User: The starting design is a 74-residue minibinder against a type II toxin-antitoxin system RelE/ParE family toxin from Luteolibacter.

Target: MGRGDADAGPMMQMLLHEGAIRDIRDIVEQLSEDSAKAVEQFYHQLDAAAEFVVRHPEVGHPSGRFRRWNFKKFPYHLLYEVFSGSGELWIMVVRHDRRRPSYGMKRRPPDPWLL

Starting design: MRERIVRAIMAMFRRINPGASEERLRRSATRAYEALEAILRADGEVTPEGAREARKANHYTIVLAFLREVERER

Folding the sequences together gives this model.
Amino acid sequence: MGRGDADAGPMMQMLLHEGAIRDIRDIVEQLSEDSAKAVEQFYHQLDAAAEFVVRHPEVGHPSGRFRRWNFKKFPYHLLYEVFSGSGELWIMVVRHDRRRPSYGMKRRPPDPWLL
Amino acid sequence: MRERIVRAIMAMFRRINPGASEERLRRSATRAYEALEAILRADGEVTPEGAREARKANHYTIVLAFLREVERER
Repeated sequence: MGRGDADAGPMMQMLLHEGAIRDIRDIVEQLSEDSAKAVEQFYHQLDAAAEFVVRHPEVGHPSGRFRRWNFKKFPYHLLYEVFSGSGELWIMVVRHDRRRPSYGMKRRPPDPWLL
Repeated sequence: MRERIVRAIMAMFRRINPGASEERLRRSATRAYEALEAILRADGEVTPEGAREARKANHYTIVLAFLREVERER
């Protein structure tokens, strides 16, 4: 049993940009019209991808100011940004692999001071 | 549905601040719930207080639980 999660020092807090929350809702709504199995697979792959990048934030491929991580055997990916100073990882975009590459790329996390 | 999500947020907030009264926890969790709901509506406005509470509750597992509960109401 690996010790990466428990022994990695301060755990990064994983947060969702409001646009990514809406992305997930929209994807699930669309997939639910196809099948309940597709919805379950999406959630499973989202959880796996999110868990992996929060443990290994450096593994994502640079994509603009974000890092990209593809779901396994499912045609979606997430884009995320790491703020090491605050110990936060923000999932900024969740989108289909064939979505236009500019989708979501102008998103910025909210100013923590203004929140 | 609302009550279940509010109680889940309360449980998380209680772990962060175990000394808070039940009334304080419920009030904060309710504000967080309302801000998350406004985000999902796309047209909703989020007050500064609501945004602060939503940020405290903007943990992956809480938000995913919220989305699943909204999905079940469809």

How does it sit on the target?

Reply: Its fourth helix supplies much of the interface. Binder Tyr60 nestles among target Met14, Leu16, Leu46, Ala50 and Ile91, with hydrogen bonds to Asp47 and the Met14 backbone. Further along, binder Val63, Leu64, Leu67, Arg68 and Glu71 cover a hydrophobic surface formed by target Leu16, Ile21, Ile24, Val28 and Tyr43. From the second helix, the backbones of Ile39 and Leu40 hydrogen-bond to target Arg22 and Arg25.

All structures and binding outcomes here are a computer model's predictions, not measurements. Each design is compared with the reference, meaning the best so far.

User: What happens with isoleucine 39 to glutamate, histidine 59 to glutamine and tyrosine 60 to proline?

Reply: Predicted affinity decreases, and the binder has no reliable placement. In the reference, Ile39 touches target Glu18 and His59 bonds to target Gln13. Glutamate may repel Glu18, while proline lacks both Tyr60's ring and its backbone hydrogen-bond donor.

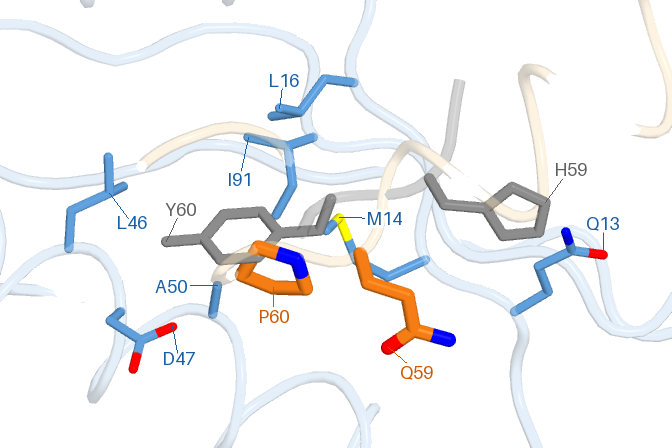
Tyrosine 60 to proline and histidine 59 to glutamine, with old side chains gray, new ones orange and target residues, including Gln13, Met14 and Asp47, blue. Only one of the repeated predictions is pictured each time, with dashes for its possible hydrogen bonds; some don't hold up in repeat predictions, and the text doesn't count them.

User: And asparagine 58 to aspartate, arginine 68 to glutamate and glutamate 71 to lysine?

Reply: This design lowers predicted affinity and leaves the pose uncertain. Asn58 hydrogen-bonds to the backbone of target Leu16, and aspartate cannot donate such a bond. The charge reversals beside target Tyr43 and Val28 could also contribute.

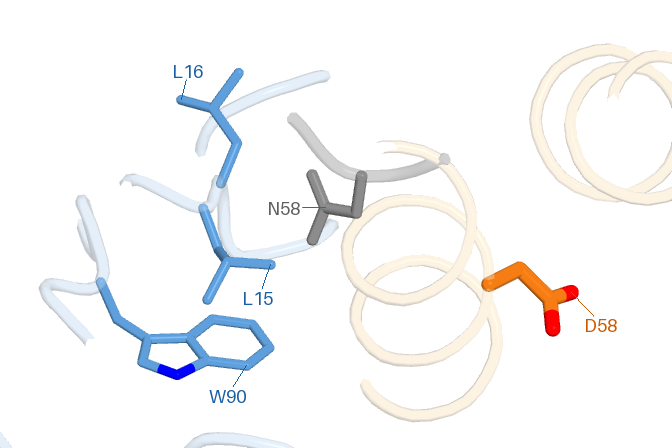
Asparagine 58 to aspartate, overlaid on the reference pose near target Leu15, Leu16 and Trp90.

User: What about asparagine 58 to tyrosine, tyrosine 60 to isoleucine and leucine 64 to alanine?

Reply: Predicted affinity falls. No dependable pose emerges, but isoleucine cannot reproduce Tyr60's hydrogen bond to target Asp47, alanine offers target Tyr43 less surface, and tyrosine may crowd Asn58's site.

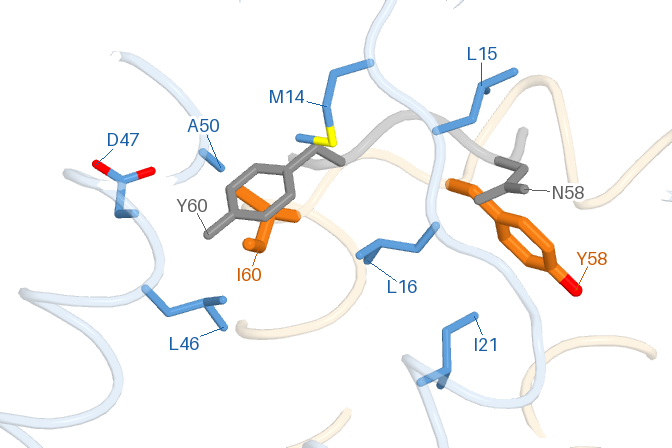
Tyrosine 60 to isoleucine and asparagine 58 to tyrosine, with target Met14, Leu15, Leu16 and Asp47.

User: Arginine 55 to phenylalanine, arginine 68 to methionine and arginine 74 to lysine?

Reply: There is a decrease in predicted affinity, with no clear docking position. Arg55 rests on target Leu115 and Arg68 on Tyr43, while Arg74 only grazes the target. These contacts don't single out a cause.

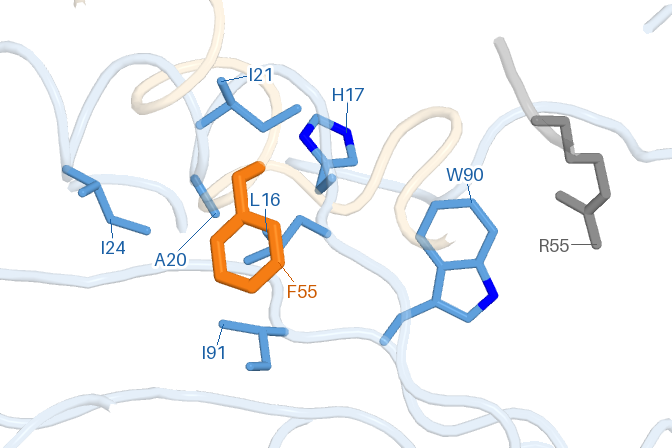
Arginine 55 to phenylalanine, overlaid on the reference pose with target Leu16, His17 and Trp90.

User: How about leucine 64 to valine and glutamate 71 to tryptophan?

Reply: Predicted affinity increases, and this design becomes the reference. Val64 keeps the contact with target Tyr43. Where Glu71 meets only target Val28, tryptophan also reaches Ser32, Ala36 and Val39, and binder Ile39 gains target Ile21. Covering a mostly nonpolar patch with a ring instead of a charge plausibly helps, though neither change is tested alone.

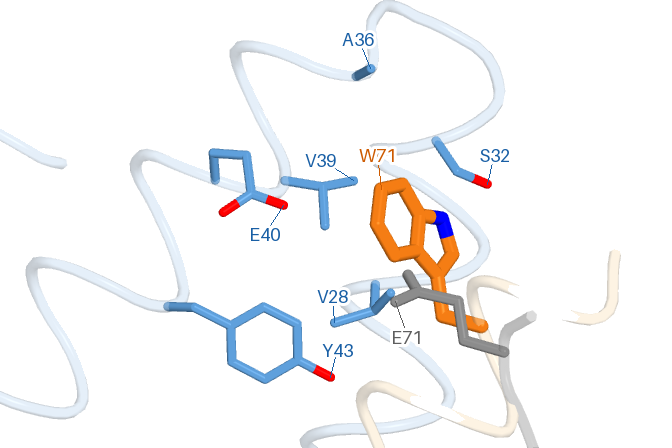
Glutamate 71 to tryptophan, with target Val28, Ser32, Ala36 and Val39.

User: What of alanine 38 to glycine, leucine 40 to glutamate and asparagine 58 to phenylalanine?

Reply: Predicted affinity drops sharply, and the pose is unresolved. Phenylalanine cannot make Asn58's side-chain hydrogen bonds, and glutamate replaces a leucine lying against target Arg25. Ala38 has no lasting contact, but glycine may loosen its helix.

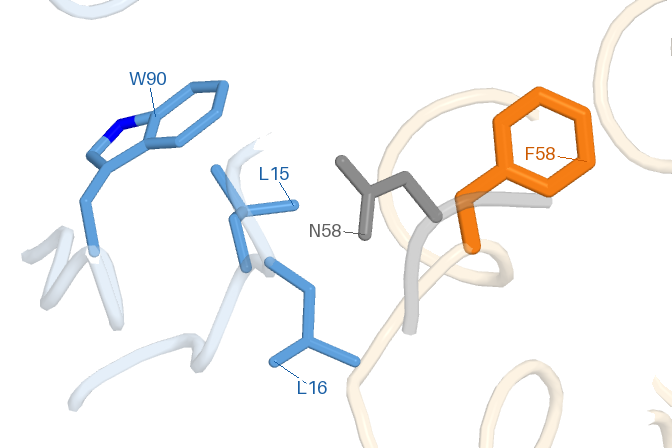
Asparagine 58 to phenylalanine, beside target Leu15, Leu16 and Trp90.

User: And leucine 67 to phenylalanine, arginine 68 to glutamate and tryptophan 71 to asparagine?

Reply: A large decrease in predicted affinity follows, without a trustworthy pose. In this reference Arg68 forms salt bridges with target Glu40 and Asp47, which glutamate would probably repel. Asparagine offers less surface than Trp71, and phenylalanine may fit poorly against target Ile21 and Ile24.

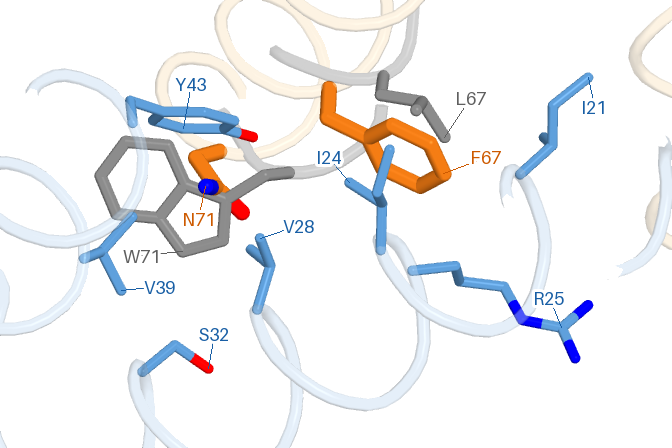
Leucine 67 to phenylalanine and tryptophan 71 to asparagine, with target Ile21, Ile24 and Val28.

User: Alanine 38 to methionine, tyrosine 60 to aspartate and arginine 68 to proline?

Reply: Predicted affinity decreases steeply, and the binder cannot be placed with confidence. Aspartate would bring a negative charge into Tyr60's largely hydrophobic pocket, beside target Asp47. Proline gives up Arg68's salt bridges and probably distorts the helix.

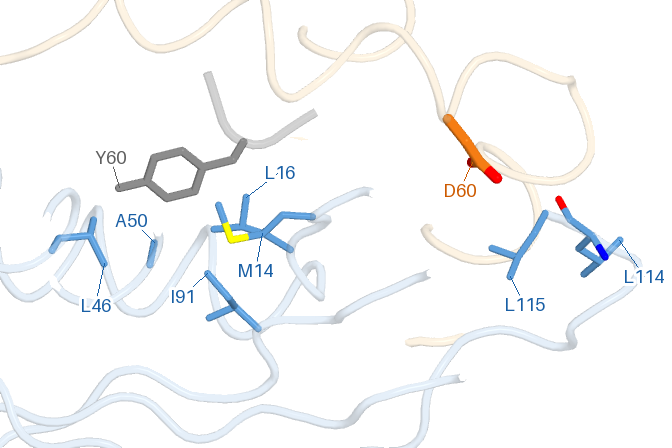
Tyrosine 60 to aspartate, overlaid on the reference pose with target Met14, Leu16, Ala50 and Ile91.

User: What comes of aspartate 43 to glutamate, alanine 51 to glutamine and alanine 54 to tyrosine?

Reply: They raise predicted affinity, and all three enter the reference. None of the old residues holds a steady contact, and of the new ones only Tyr54 does, leaning on target Ile21 and hydrogen-bonding to the Leu16 backbone. That may outweigh the lost packing of binder Ile39 and Arg55 against target Arg22 and Leu115, though the tyrosine's effect isn't isolated.

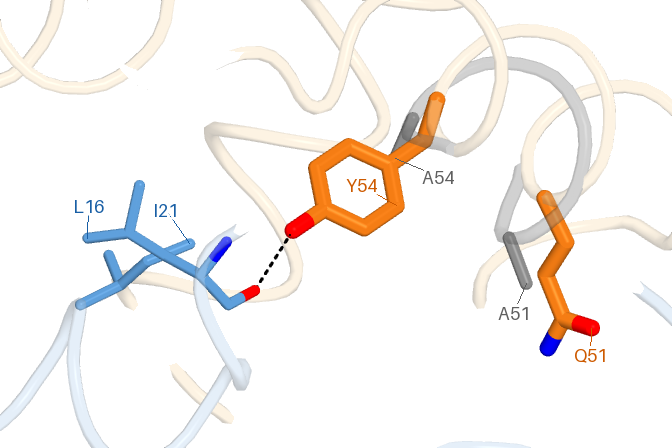
Alanine 54 to tyrosine and alanine 51 to glutamine, with target Leu16 and Ile21.

User: How about tyrosine 54 to lysine, leucine 67 to aspartate and arginine 68 to lysine?

Reply: Predicted affinity is far lower, with no settled pose. Tyr54 and Leu67 both cover target Ile21, where burying charges is probably costly. Lysine keeps Arg68's charge, though perhaps not its salt-bridge geometry.

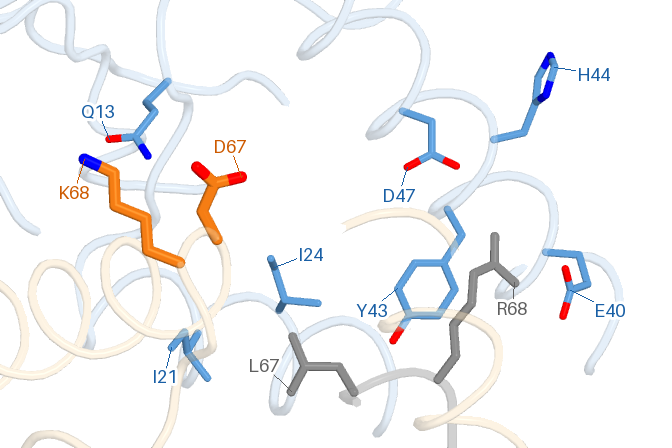
Leucine 67 to aspartate and arginine 68 to lysine, overlaid on the reference pose with target Ile21, Ile24, Glu40 and Asp47.

User: Valine 46 to phenylalanine and asparagine 58 to alanine?

Reply: The pair greatly decreases predicted affinity. Ala58 still touches target Leu15, adds Trp90 and bonds to Leu16 through its own backbone. Phe46 brushes target Glu18, whereas valine has no stable contact, and binder Tyr54 also gains Glu18. Binder Arg68 loses its salt bridge to Asp47, but the contacts don't readily explain so large a drop.

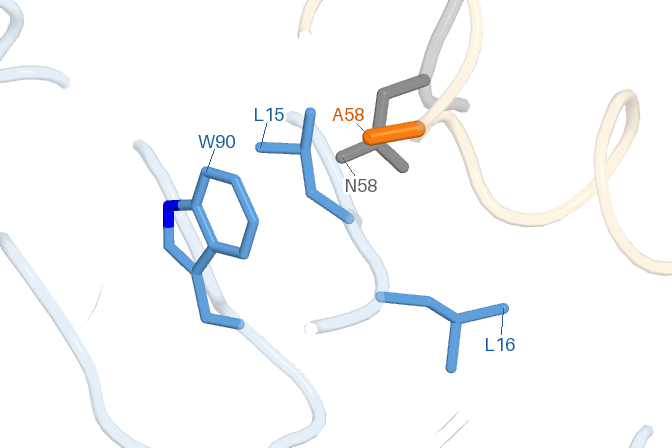
Asparagine 58 to alanine, with target Leu15, Leu16 and Trp90.

User: And valine 46 to phenylalanine with threonine 61 to aspartate?

Reply: Again predicted affinity falls sharply, this time without a reliable pose. Neither original residue steadily touches the target. Phe46 is shared with the previous design, making it a suspect, but an unproven one.

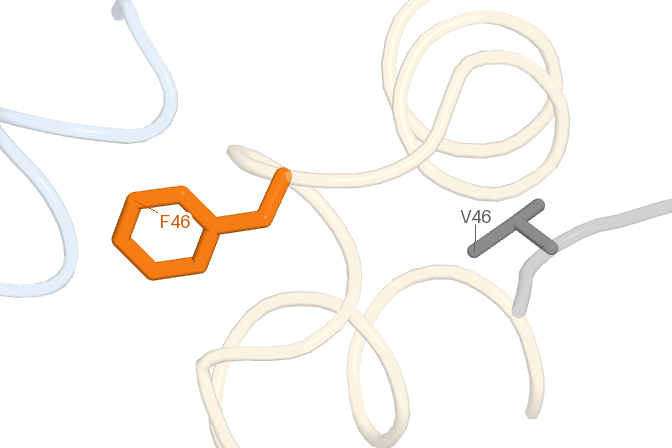
Valine 46 to phenylalanine, overlaid on the reference pose, with no target residue near enough to draw.

User: What about leucine 40 to glutamate, tyrosine 54 to arginine and asparagine 58 to alanine?

Reply: The loss of predicted affinity is large, and the placement is uncertain. Tyr54 and Asn58 both bond to the backbone of target Leu16, so replacing them together may loosen the hold on that strand. Leu40's contact with target Arg25 may suffer too.

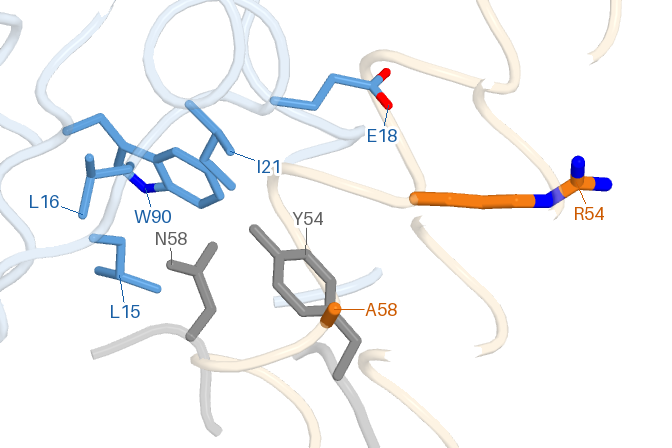
Asparagine 58 to alanine and tyrosine 54 to arginine, overlaid on the reference pose with target Leu15, Leu16 and Ile21.

User: Arginine 41 to glutamate, asparagine 58 to methionine and arginine 68 to methionine?

Reply: Predicted affinity decreases greatly, and no convincing pose appears. Arg41 only skims target Arg25. The methionines seem likelier causes, since they replace neither Asn58's hydrogen-bonding amide nor Arg68's charge.

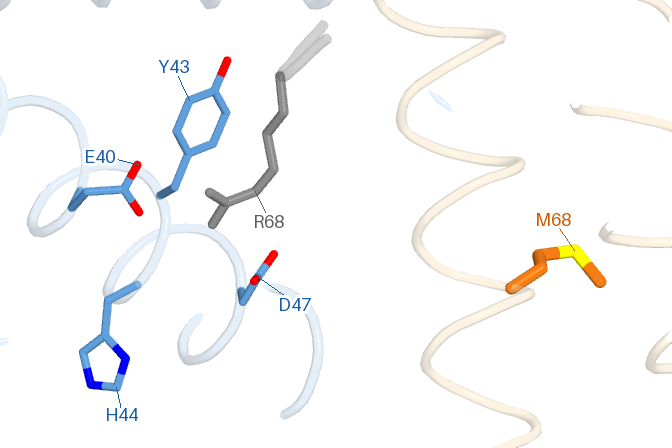
Arginine 68 to methionine, overlaid on the reference pose with target Glu40, Tyr43 and Asp47.

User: What happens with arginine 41 to lysine, arginine 55 to methionine and arginine 74 to glutamate?

Reply: Predicted affinity drops steeply. These arginines hardly meet the target and their replacements make no steady contact, yet the binder shifts. Its Arg15, Ile16 and Lys56 reach target Glu18, Ile21 and Gln13, while Ile39 and Leu40 lose their backbone bonds to target Arg22 and Arg25. Those losses may matter, but the cause of the shift is unclear.

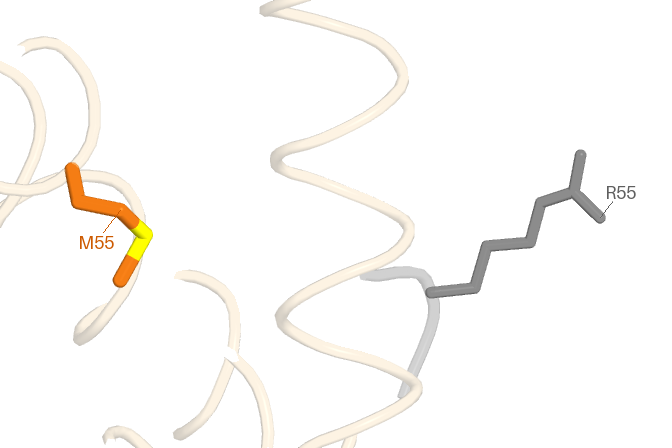
Arginine 55 to methionine, with the old binder overlaid on the new pose and no target residue near enough to draw.

User: And glycine 50 to alanine, leucine 67 to isoleucine and tryptophan 71 to leucine?

Reply: Predicted affinity increases greatly, and all three changes are kept. Ile67 retains target Ile21 and Ile24, while Leu71 keeps Val28 and trades tryptophan's other contacts for Arg25. A binder loop now engages: Glu43 forms a salt bridge with target Arg25, and the Ala42 and Gly44 backbones bond to Arg25 and Arg22. This may outweigh Arg68's lost bridge to target Asp47. Position 50 still has no steady contact, though alanine may stabilize its helix. The three contributions can't be separated.

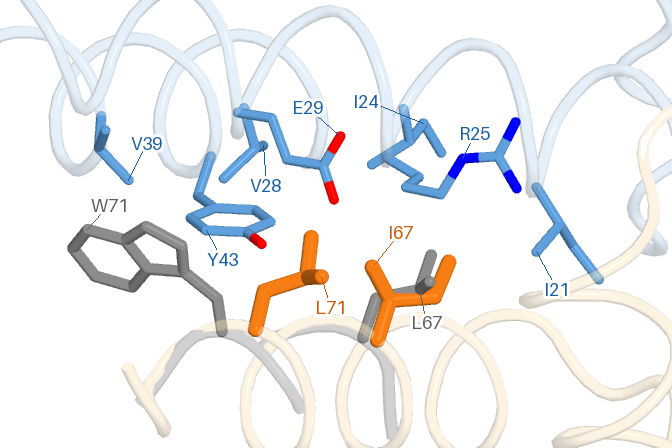
Tryptophan 71 to leucine and leucine 67 to isoleucine, with target Ile21, Ile24, Arg25 and Val28.

User: Which design is best overall?

Reply: That last one, with far higher predicted affinity than the start and a confidently modelled interface. It carries Glu43, Ala50, Gln51, Tyr54, Val64, Ile67 and Leu71.

Final design: MRERIVRAIMAMFRRINPGASEERLRRSATRAYEALEAILRAEGEVTPEAQREYRKANHYTIVVAFIREVLRER

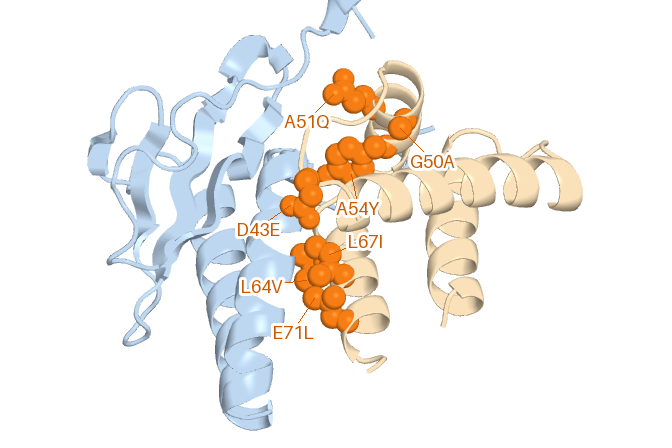
The final complex, with the target pale blue, the binder pale orange and side chains that differ from the start as orange spheres.

User: So what does this target want from a binder?

Reply: The changes come in groups, so preferences at single positions are inferences. The predictions favor Tyr60 in the pocket around target Met14, Leu16 and Ile91, bonded to Asp47, and hydrophobic side chains at binder positions 63, 64, 67 and 71 over target Ile21, Ile24, Val28 and Tyr43. Great bulk seems unnecessary, since leucine serves at 71.

Around that core, they favor binder Tyr54 and Asn58 as hydrogen-bond partners for the target's Leu16 backbone, Arg68 facing target Glu40, and Glu43 with the backbone of residues 39 to 44 engaging target Arg22 and Arg25. They disfavor designs with proline in the fourth helix, charges at 54, 60 or 67, phenylalanine at 46, or replacements for Asn58, Tyr60 or Arg68.